Minibinder mutations against an ABM domain-containing protein

The target was an ABM domain-containing protein, with the sequence: MYKIRRVYRSKAGEAANLARLVYEQAKIYRDSGHRGEFTVSYNGYTLPGEQNMVILEWQDDKIMSPMRTGNNRPFEGIEAGLKFRPLIESQHIEFFEMIDPATMGDSCFI

The starting minibinder had the sequence: GSKRYNKKQLKRFLREFERHAKRLMKRLKKGELTRRMEMAFYARSWQLHTKILMALDKKVARRLMKKFRKVVRKVEKQMAKVKKARQ

The two are predicted to dock like this:
Amino acid sequence: MYKIRRVYRSKAGEAANLARLVYEQAKIYRDSGHRGEFTVSYNGYTLPGEQNMVILEWQDDKIMSPMRTGNNRPFEGIEAGLKFRPLIESQHIEFFEMIDPATMGDSCFI
Amino acid sequence: GSKRYNKKQLKRFLREFERHAKRLMKRLKKGELTRRMEMAFYARSWQLHTKILMALDKKVARRLMKKFRKVVRKVEKQMAKVKKARQ
Repeated sequence: MYKIRRVYRSKAGEAANLARLVYEQAKIYRDSGHRGEFTVSYNGYTLPGEQNMVILEWQDDKIMSPMRTGNNRPFEGIEAGLKFRPLIESQHIEFFEMIDPATMGDSCFI
Repeated sequence: GSKRYNKKQLKRFLREFERHAKRLMKRLKKGELTRRMEMAFYARSWQLHTKILMALDKKVARRLMKKFRKVVRKVEKQMAKVKKARQ
């Protein structure tokens, strides 16, 4: 099981707006069956930590290329992405293997 | 500040991805393929995709996306051959 995290850094003051638009895009992909469940979180300037940040996360048993054969994303999701792209200062993506103690056995103890 | 990439930077990122893909293709042609190898390739394709989306010039982005897609499809075809040969 993998956890996939997209990190967006917004223009100043735009984190909440960007988070809403990122959520709308992710919902379109979930509702059309392209992705599973997801979360969207953000930090504007009211909490300690890095400001103007939006985090989209989902889990999957495999990582799939966005350029894969047959990746026919719904038009509404592509349009949603175009709407929020101007609000982004930078973005990157992170990948994590999830710990599953039930499948790791005793030899996986740290 | 805003982190956008010019043509030279994006071409460098694509060449780095192509070098990785070439090394992977050599192993695939020997019949070597693990889940870790496959997932790492797809993770790298995601990383390149997010960088091309941050291009300064949309025409450059479109051209590089076409080249990028061809590389991914070539690797996918070879992965499929390895999996089929294992049946």

All structures were modelled, and the binding effects were predicted from those modelled interfaces rather than measured.

In our computational screen, H49D+V71R was predicted to strengthen binding. On the binder's second helix, D49 kept the histidine's contact with target P66 and added a salt bridge to target R73, while binder T50 shifted from target I93 to H92. Position 71, on the third helix, had no stable contact as either residue. The new charge pair was the likelier cause, although neither mutation was tried alone. This candidate became the parent sequence.

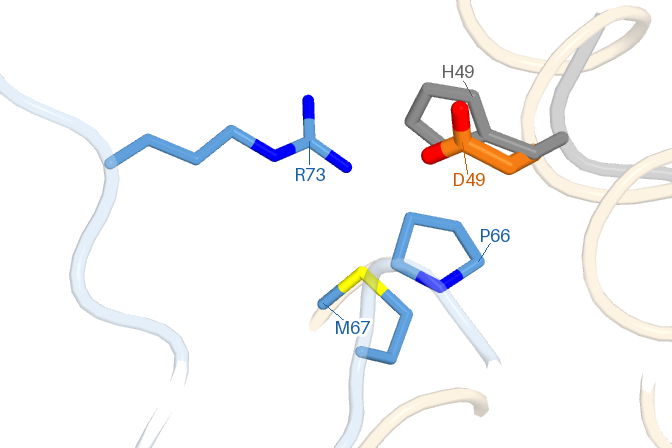
H49D beside target P66, M67 and R73, with the old side chain in gray, the new one in orange and target residues in blue. These views use one predicted model apiece and draw its polar contacts as dashes; the discussion ignores those that don't recur across predictions.

Carrying G1H+A43L, the binder formed a far weaker predicted interaction than the parent sequence did. Its N-terminal residue only grazed target E89 either way, and L43, on the second helix, met target F95 as alanine had. However, binder S2 lost its backbone hydrogen bond to target E89, and binder M39 left target K62, suggesting that added bulk had shifted the fit.

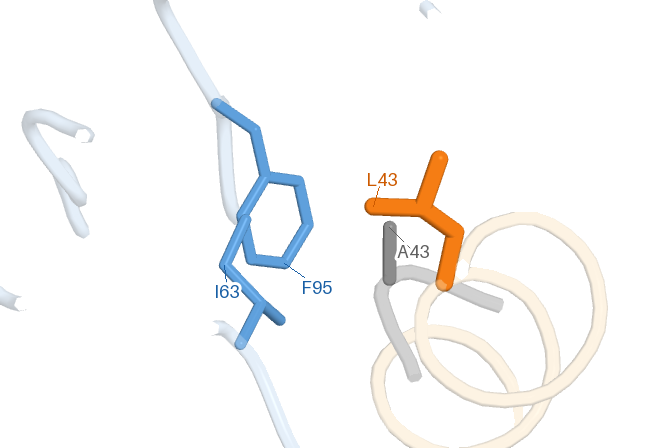
A43L with target I63 and F95.

The sequence containing A43H+L53M was predicted to bind more loosely. The larger, more polar H43 hardly reached target F95, against which alanine had rested. Farther along the helix, position 53 kept its backbone hydrogen bond to target R85. Binder M39 lost target Y2 and K62, and binder R35 switched its hydrogen bond from target D61 to Y2. These changes pointed toward position 43 without isolating it.

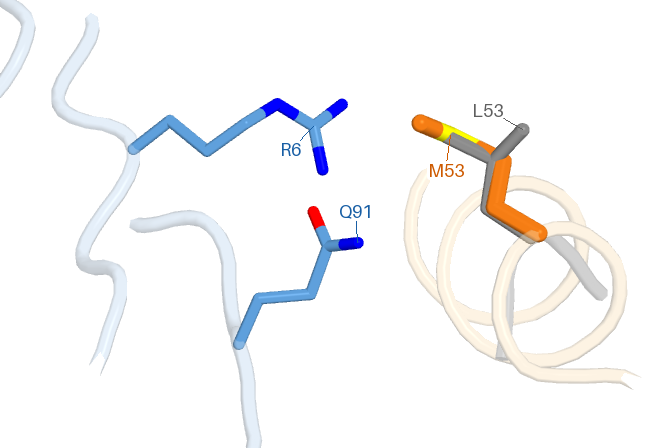
L53M with target R6 and Q91.

Variant Y42I+W46L was annotated as strongly affinity-lowering in the predictions. Both aromatics sat mid-way along the second helix. Y42 had lain along target I63, M64 and S65, while W46 had covered target P66, I93 and F95 and hydrogen-bonded to the M64 backbone. The candidate could not be placed reliably on the target, perhaps because smaller aliphatic side chains could not replace the broad rings.

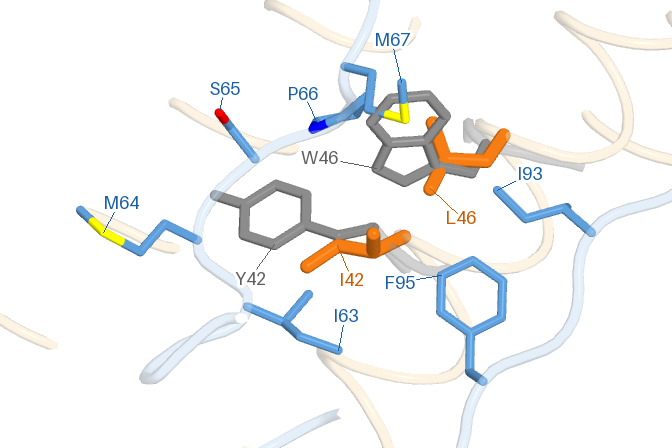
Y42I and W46L with target I63, M64, S65, P66, I93 and F95.

Predicted affinity following E76V decreased relative to the parent sequence. The glutamate, on the third helix, had rested against target R68, whereas valine made no lasting contact. Distant hydrogen bonds to target E89 and R85 also disappeared. A short, nonpolar side chain probably suited this positively charged part of the target loop poorly.

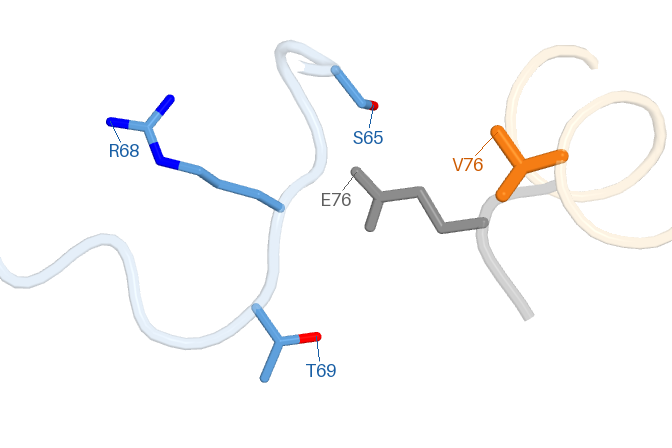
E76V with target S65, R68 and T69.

In the screen, A43L alone was predicted to weaken binding. Leucine reached target I63 as well as F95, but binder R35 lost its hydrogen bond to the target D61 backbone, and binder M39 again left target K62. All the candidates with a larger residue at 43 had lost that K62 contact, suggesting that alanine let the helix sit close to the target.

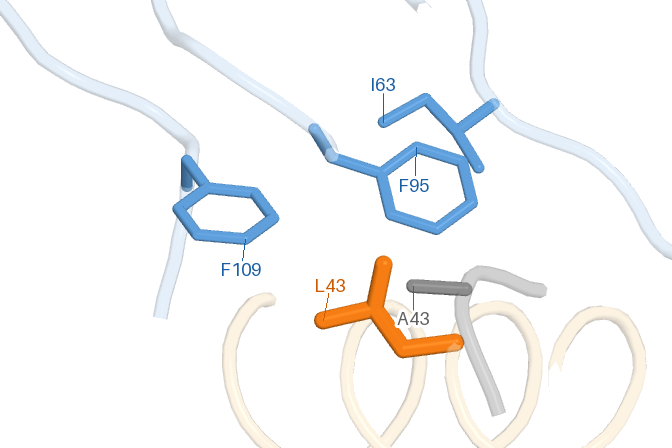
A43L with target I63, F95 and F109.

With L53R+E76D, the binder's modelled interaction was about as strong as that of the parent sequence. R53 kept the backbone hydrogen bond to target R85 but brought positive charge close to target R73 and R85. D76 gave up target R68 and hydrogen-bonded to target S65. Gains and losses may have cancelled, and the parent sequence was retained.

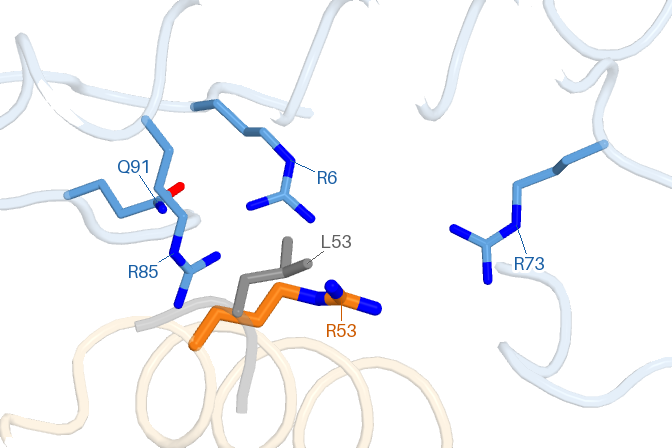
L53R with target R6, R73, R85 and Q91.

The sequence containing M39I+Y42R was expected to bind less tightly. On the second helix, I39 preserved methionine's contacts with target Y2, K62 and I63. R42 kept target I63 but lost M64 and S65, and the binder's N-terminus lost hydrogen bonds to target E89 and R85. Poorer coverage of the target loop at position 42 was a plausible cause, though the mutations were not separated here.

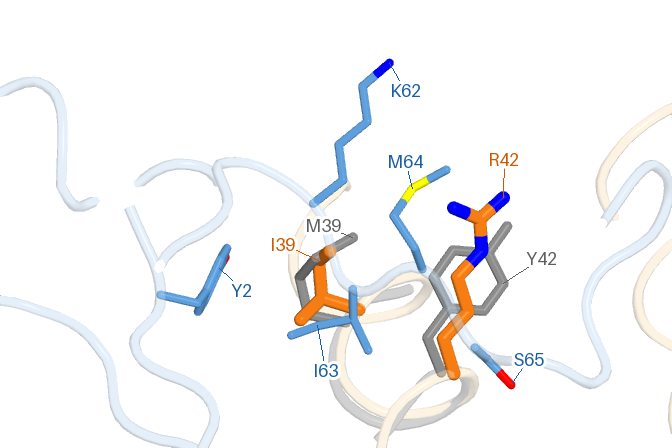
M39I and Y42R with target Y2, K62, I63, M64 and S65.

Variant W46Y was classed as strongly affinity-enhancing in the predictions. Tyrosine gave up tryptophan's hydrogen bond to the target M64 backbone, but kept target P66, I93 and F95 and also nestled against W58, M64 and S65. Binder Y42 moved from target M64 to R68, and binder R73 gained hydrogen bonds to target T69 and the M67 backbone. The smaller ring apparently fitted this largely hydrophobic pocket better, letting both helices settle against the loop. W46Y was carried into the parent sequence.

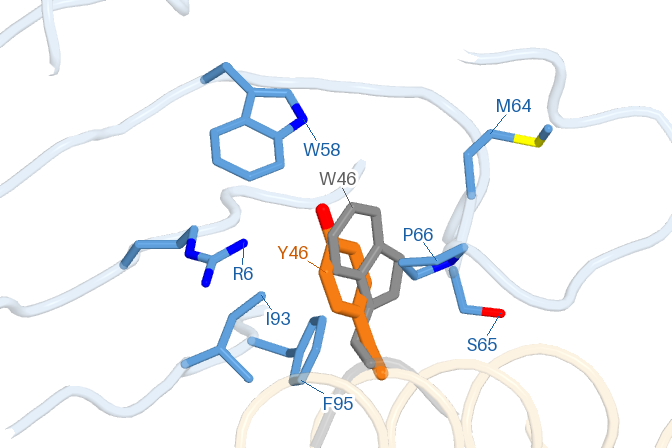
W46Y with target R6, W58, M64, S65, P66, I93 and F95.

Computed affinity following M37V was essentially maintained. Neither side chain at this second-helix position made a persistent target contact, which probably explained the tolerance. The mutation was not kept.

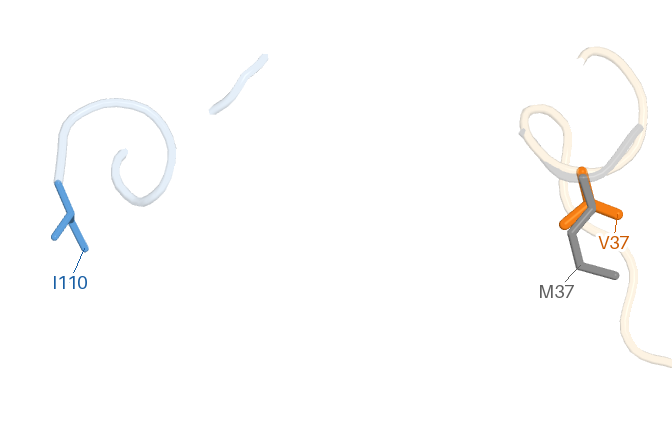
M37V with target I110.

In our screen, R36E was predicted to leave binding about unchanged. The arginine, early in the second helix, had formed a salt bridge with target E97, and glutamate had no steady partner. That bridge evidently contributed little, as is common for solvent-exposed charge pairs. The parent sequence kept R36.

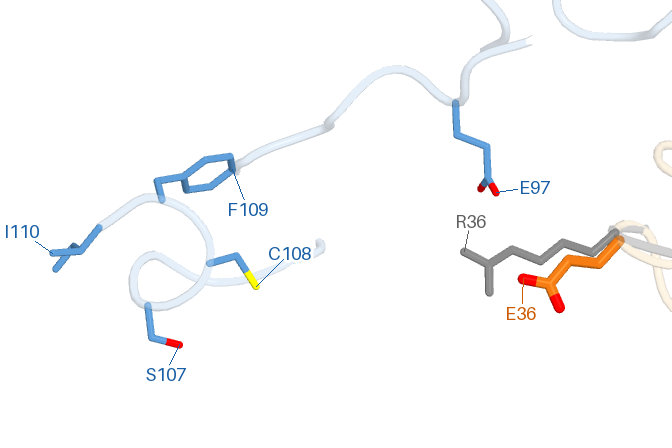
R36E with target E97, S107, C108, F109 and I110.

Carrying Y42R, the binder formed a much weaker modelled interaction than the parent sequence. Tyrosine had contacted target I63 and R68. Arginine lay along target I63, M64 and S65 and hydrogen-bonded to the I63 backbone, but left R68, whose charge it shared. Binder S45 lost its hydrogen bond to target S65, binder Y46 lost target W58, and binder M65 lost target M67. The ring therefore seemed to support its neighbors' contacts as well as its own.

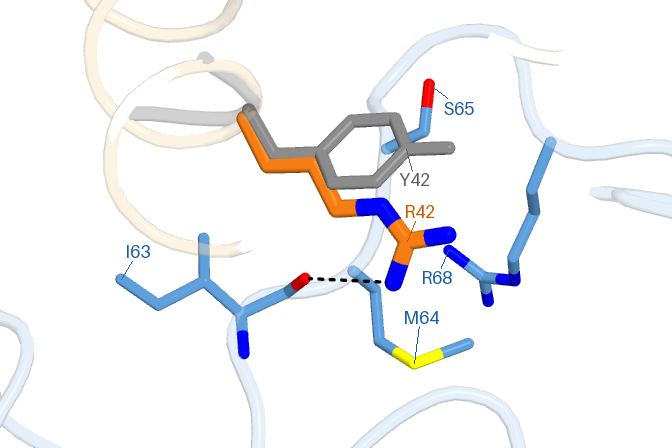
Y42R with target I63, M64, S65 and R68.

The sequence containing G1R was predicted to bind about as tightly as the parent sequence. Like glycine, arginine only brushed target E89, so the opposite charges formed no salt bridge, perhaps because the chain end was mobile. It was not adopted.

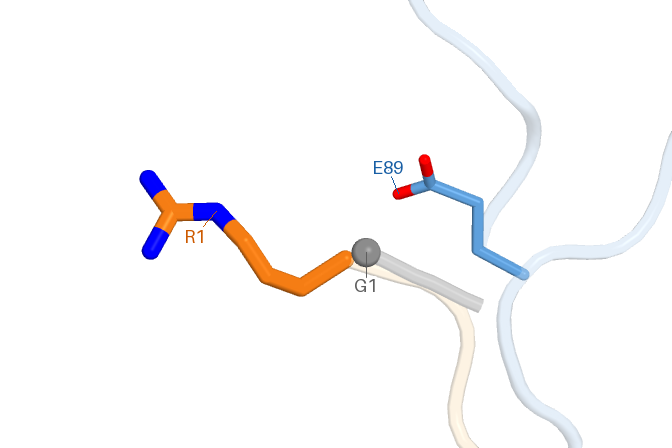
G1R with target E89.

Variant M39E+F68M was annotated as affinity-enhancing in the predictions. E39 kept methionine's contacts with target Y2 and K62, exchanged side-chain contact with I63 for a hydrogen bond to its backbone, and formed a salt bridge with target R68. On the third helix, binder M68 touched target M67 just as phenylalanine had. Binder Y42 gained target S65 and binder A43 gained target I63, while binder Q47 left target I93. An acid between target K62 and R68 offered the clearest explanation, although it was not tested alone. Both mutations entered the parent sequence.

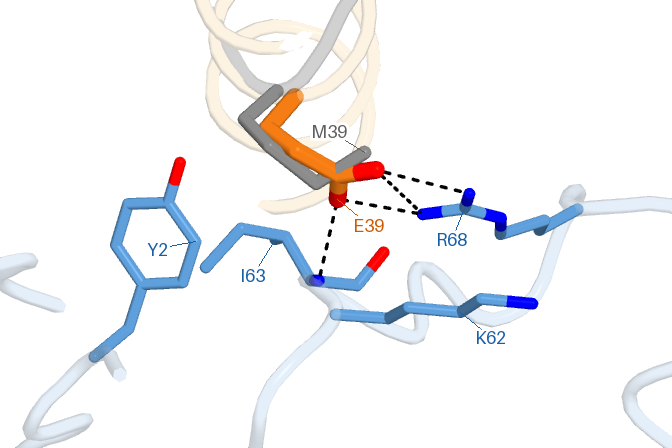
M39E with target Y2, K62, I63 and R68.

Predicted affinity following S45A+E76Y fell sharply. Alanine lacked the hydroxyl that had linked the second helix to target S65. Y76 merely leaned on target T69, where glutamate had hydrogen-bonded to both side chain and backbone. Binder R73 also lost its hydrogen bonds to target M67 and T69. Both helices thus lost polar links to the same loop, and either mutation could have been responsible.

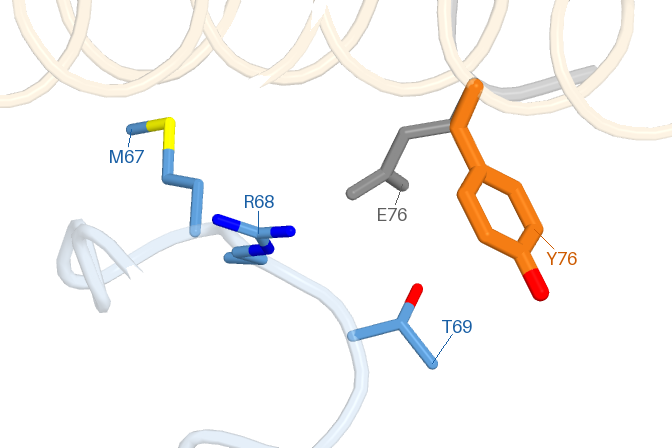
E76Y with target M67, R68 and T69.

In the computational screen, Y42L+E76L was predicted to weaken binding greatly. It removed the ring that had contacted target I63, S65 and R68, along with the carboxylate that had held target T69. No trustworthy bound arrangement emerged, so the leucines' contacts could not be assessed. The result was consistent with the earlier losses at both positions.

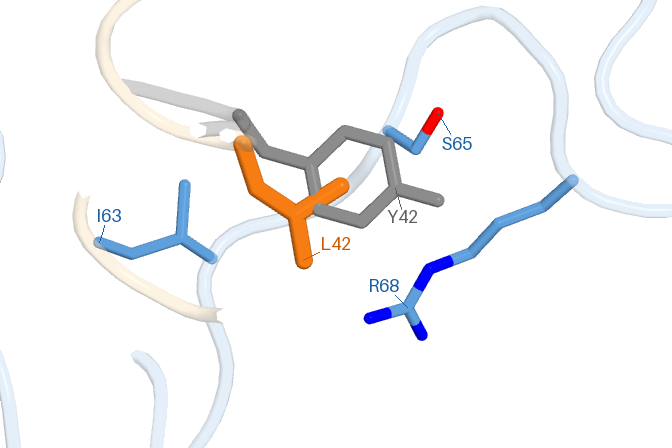
Y42L with target I63, S65 and R68.

With S2D+Y46Q, the binder's predicted interaction was far weaker than that of the parent sequence. Position 2, in the N-terminal loop, only skimmed target E89 as either residue. Q46 hydrogen-bonded to the target M64 backbone and kept P66 and F95, but lost W58, S65 and I93. Binder E38 and E39 also lost their salt bridges with target R68. A flexible amide probably filled the pocket less well than a ring, though S2D may have contributed.

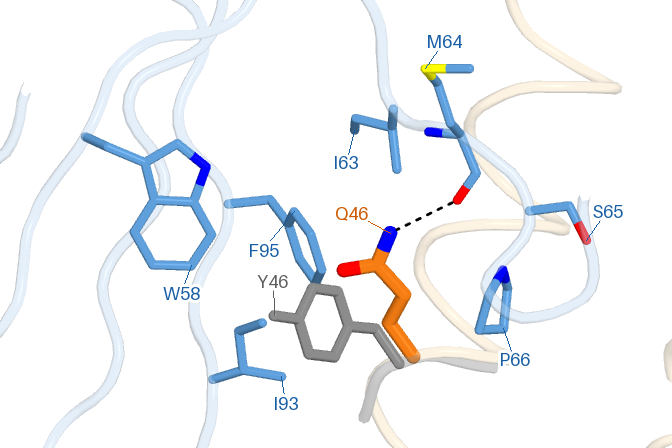
Y46Q with target W58, I63, M64, S65, P66, I93 and F95.

The best design overall carried M39E+W46Y+H49D+F68M+V71R. It had a confidently modelled interface and was predicted to bind far better than the starting binder. Its sequence was: GSKRYNKKQLKRFLREFERHAKRLMKRLKKGELTRRMEEAFYARSYQLDTKILMALDKKVARRLMKKMRKRVRKVEKQMAKVKKARQ

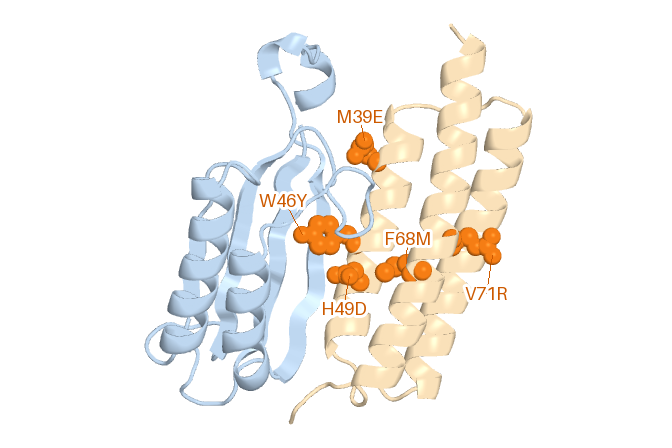
The final complex, with the target in pale blue, the binder in pale orange and side chains that differ from the start as orange spheres.

The predictions favored a binder that gripped the target loop from K62 to T69 with its second and third helices. They preferred tyrosine at binder position 46, against target W58, P66, I93 and F95, with another tyrosine at 42 along the loop and a small alanine at 43. Acidic side chains appeared to suit the surrounding arginines: binder E38 and E39 paired with target R68, and binder D49 initially paired with target R73, although that bridge was absent from the final model. The favored design also kept hydrogen bonds from binder S45, R73 and E76 to the loop, and surrounded target M67 with binder M65, M68, R69 and V72. Binder positions 1, 36 and 37 tolerated the single mutations tried. The predictions disfavored extra bulk at 43, non-aromatic residues at 42 or 46, and hydrophobic replacements for the acid at 76, although several of these were tested only in pairs.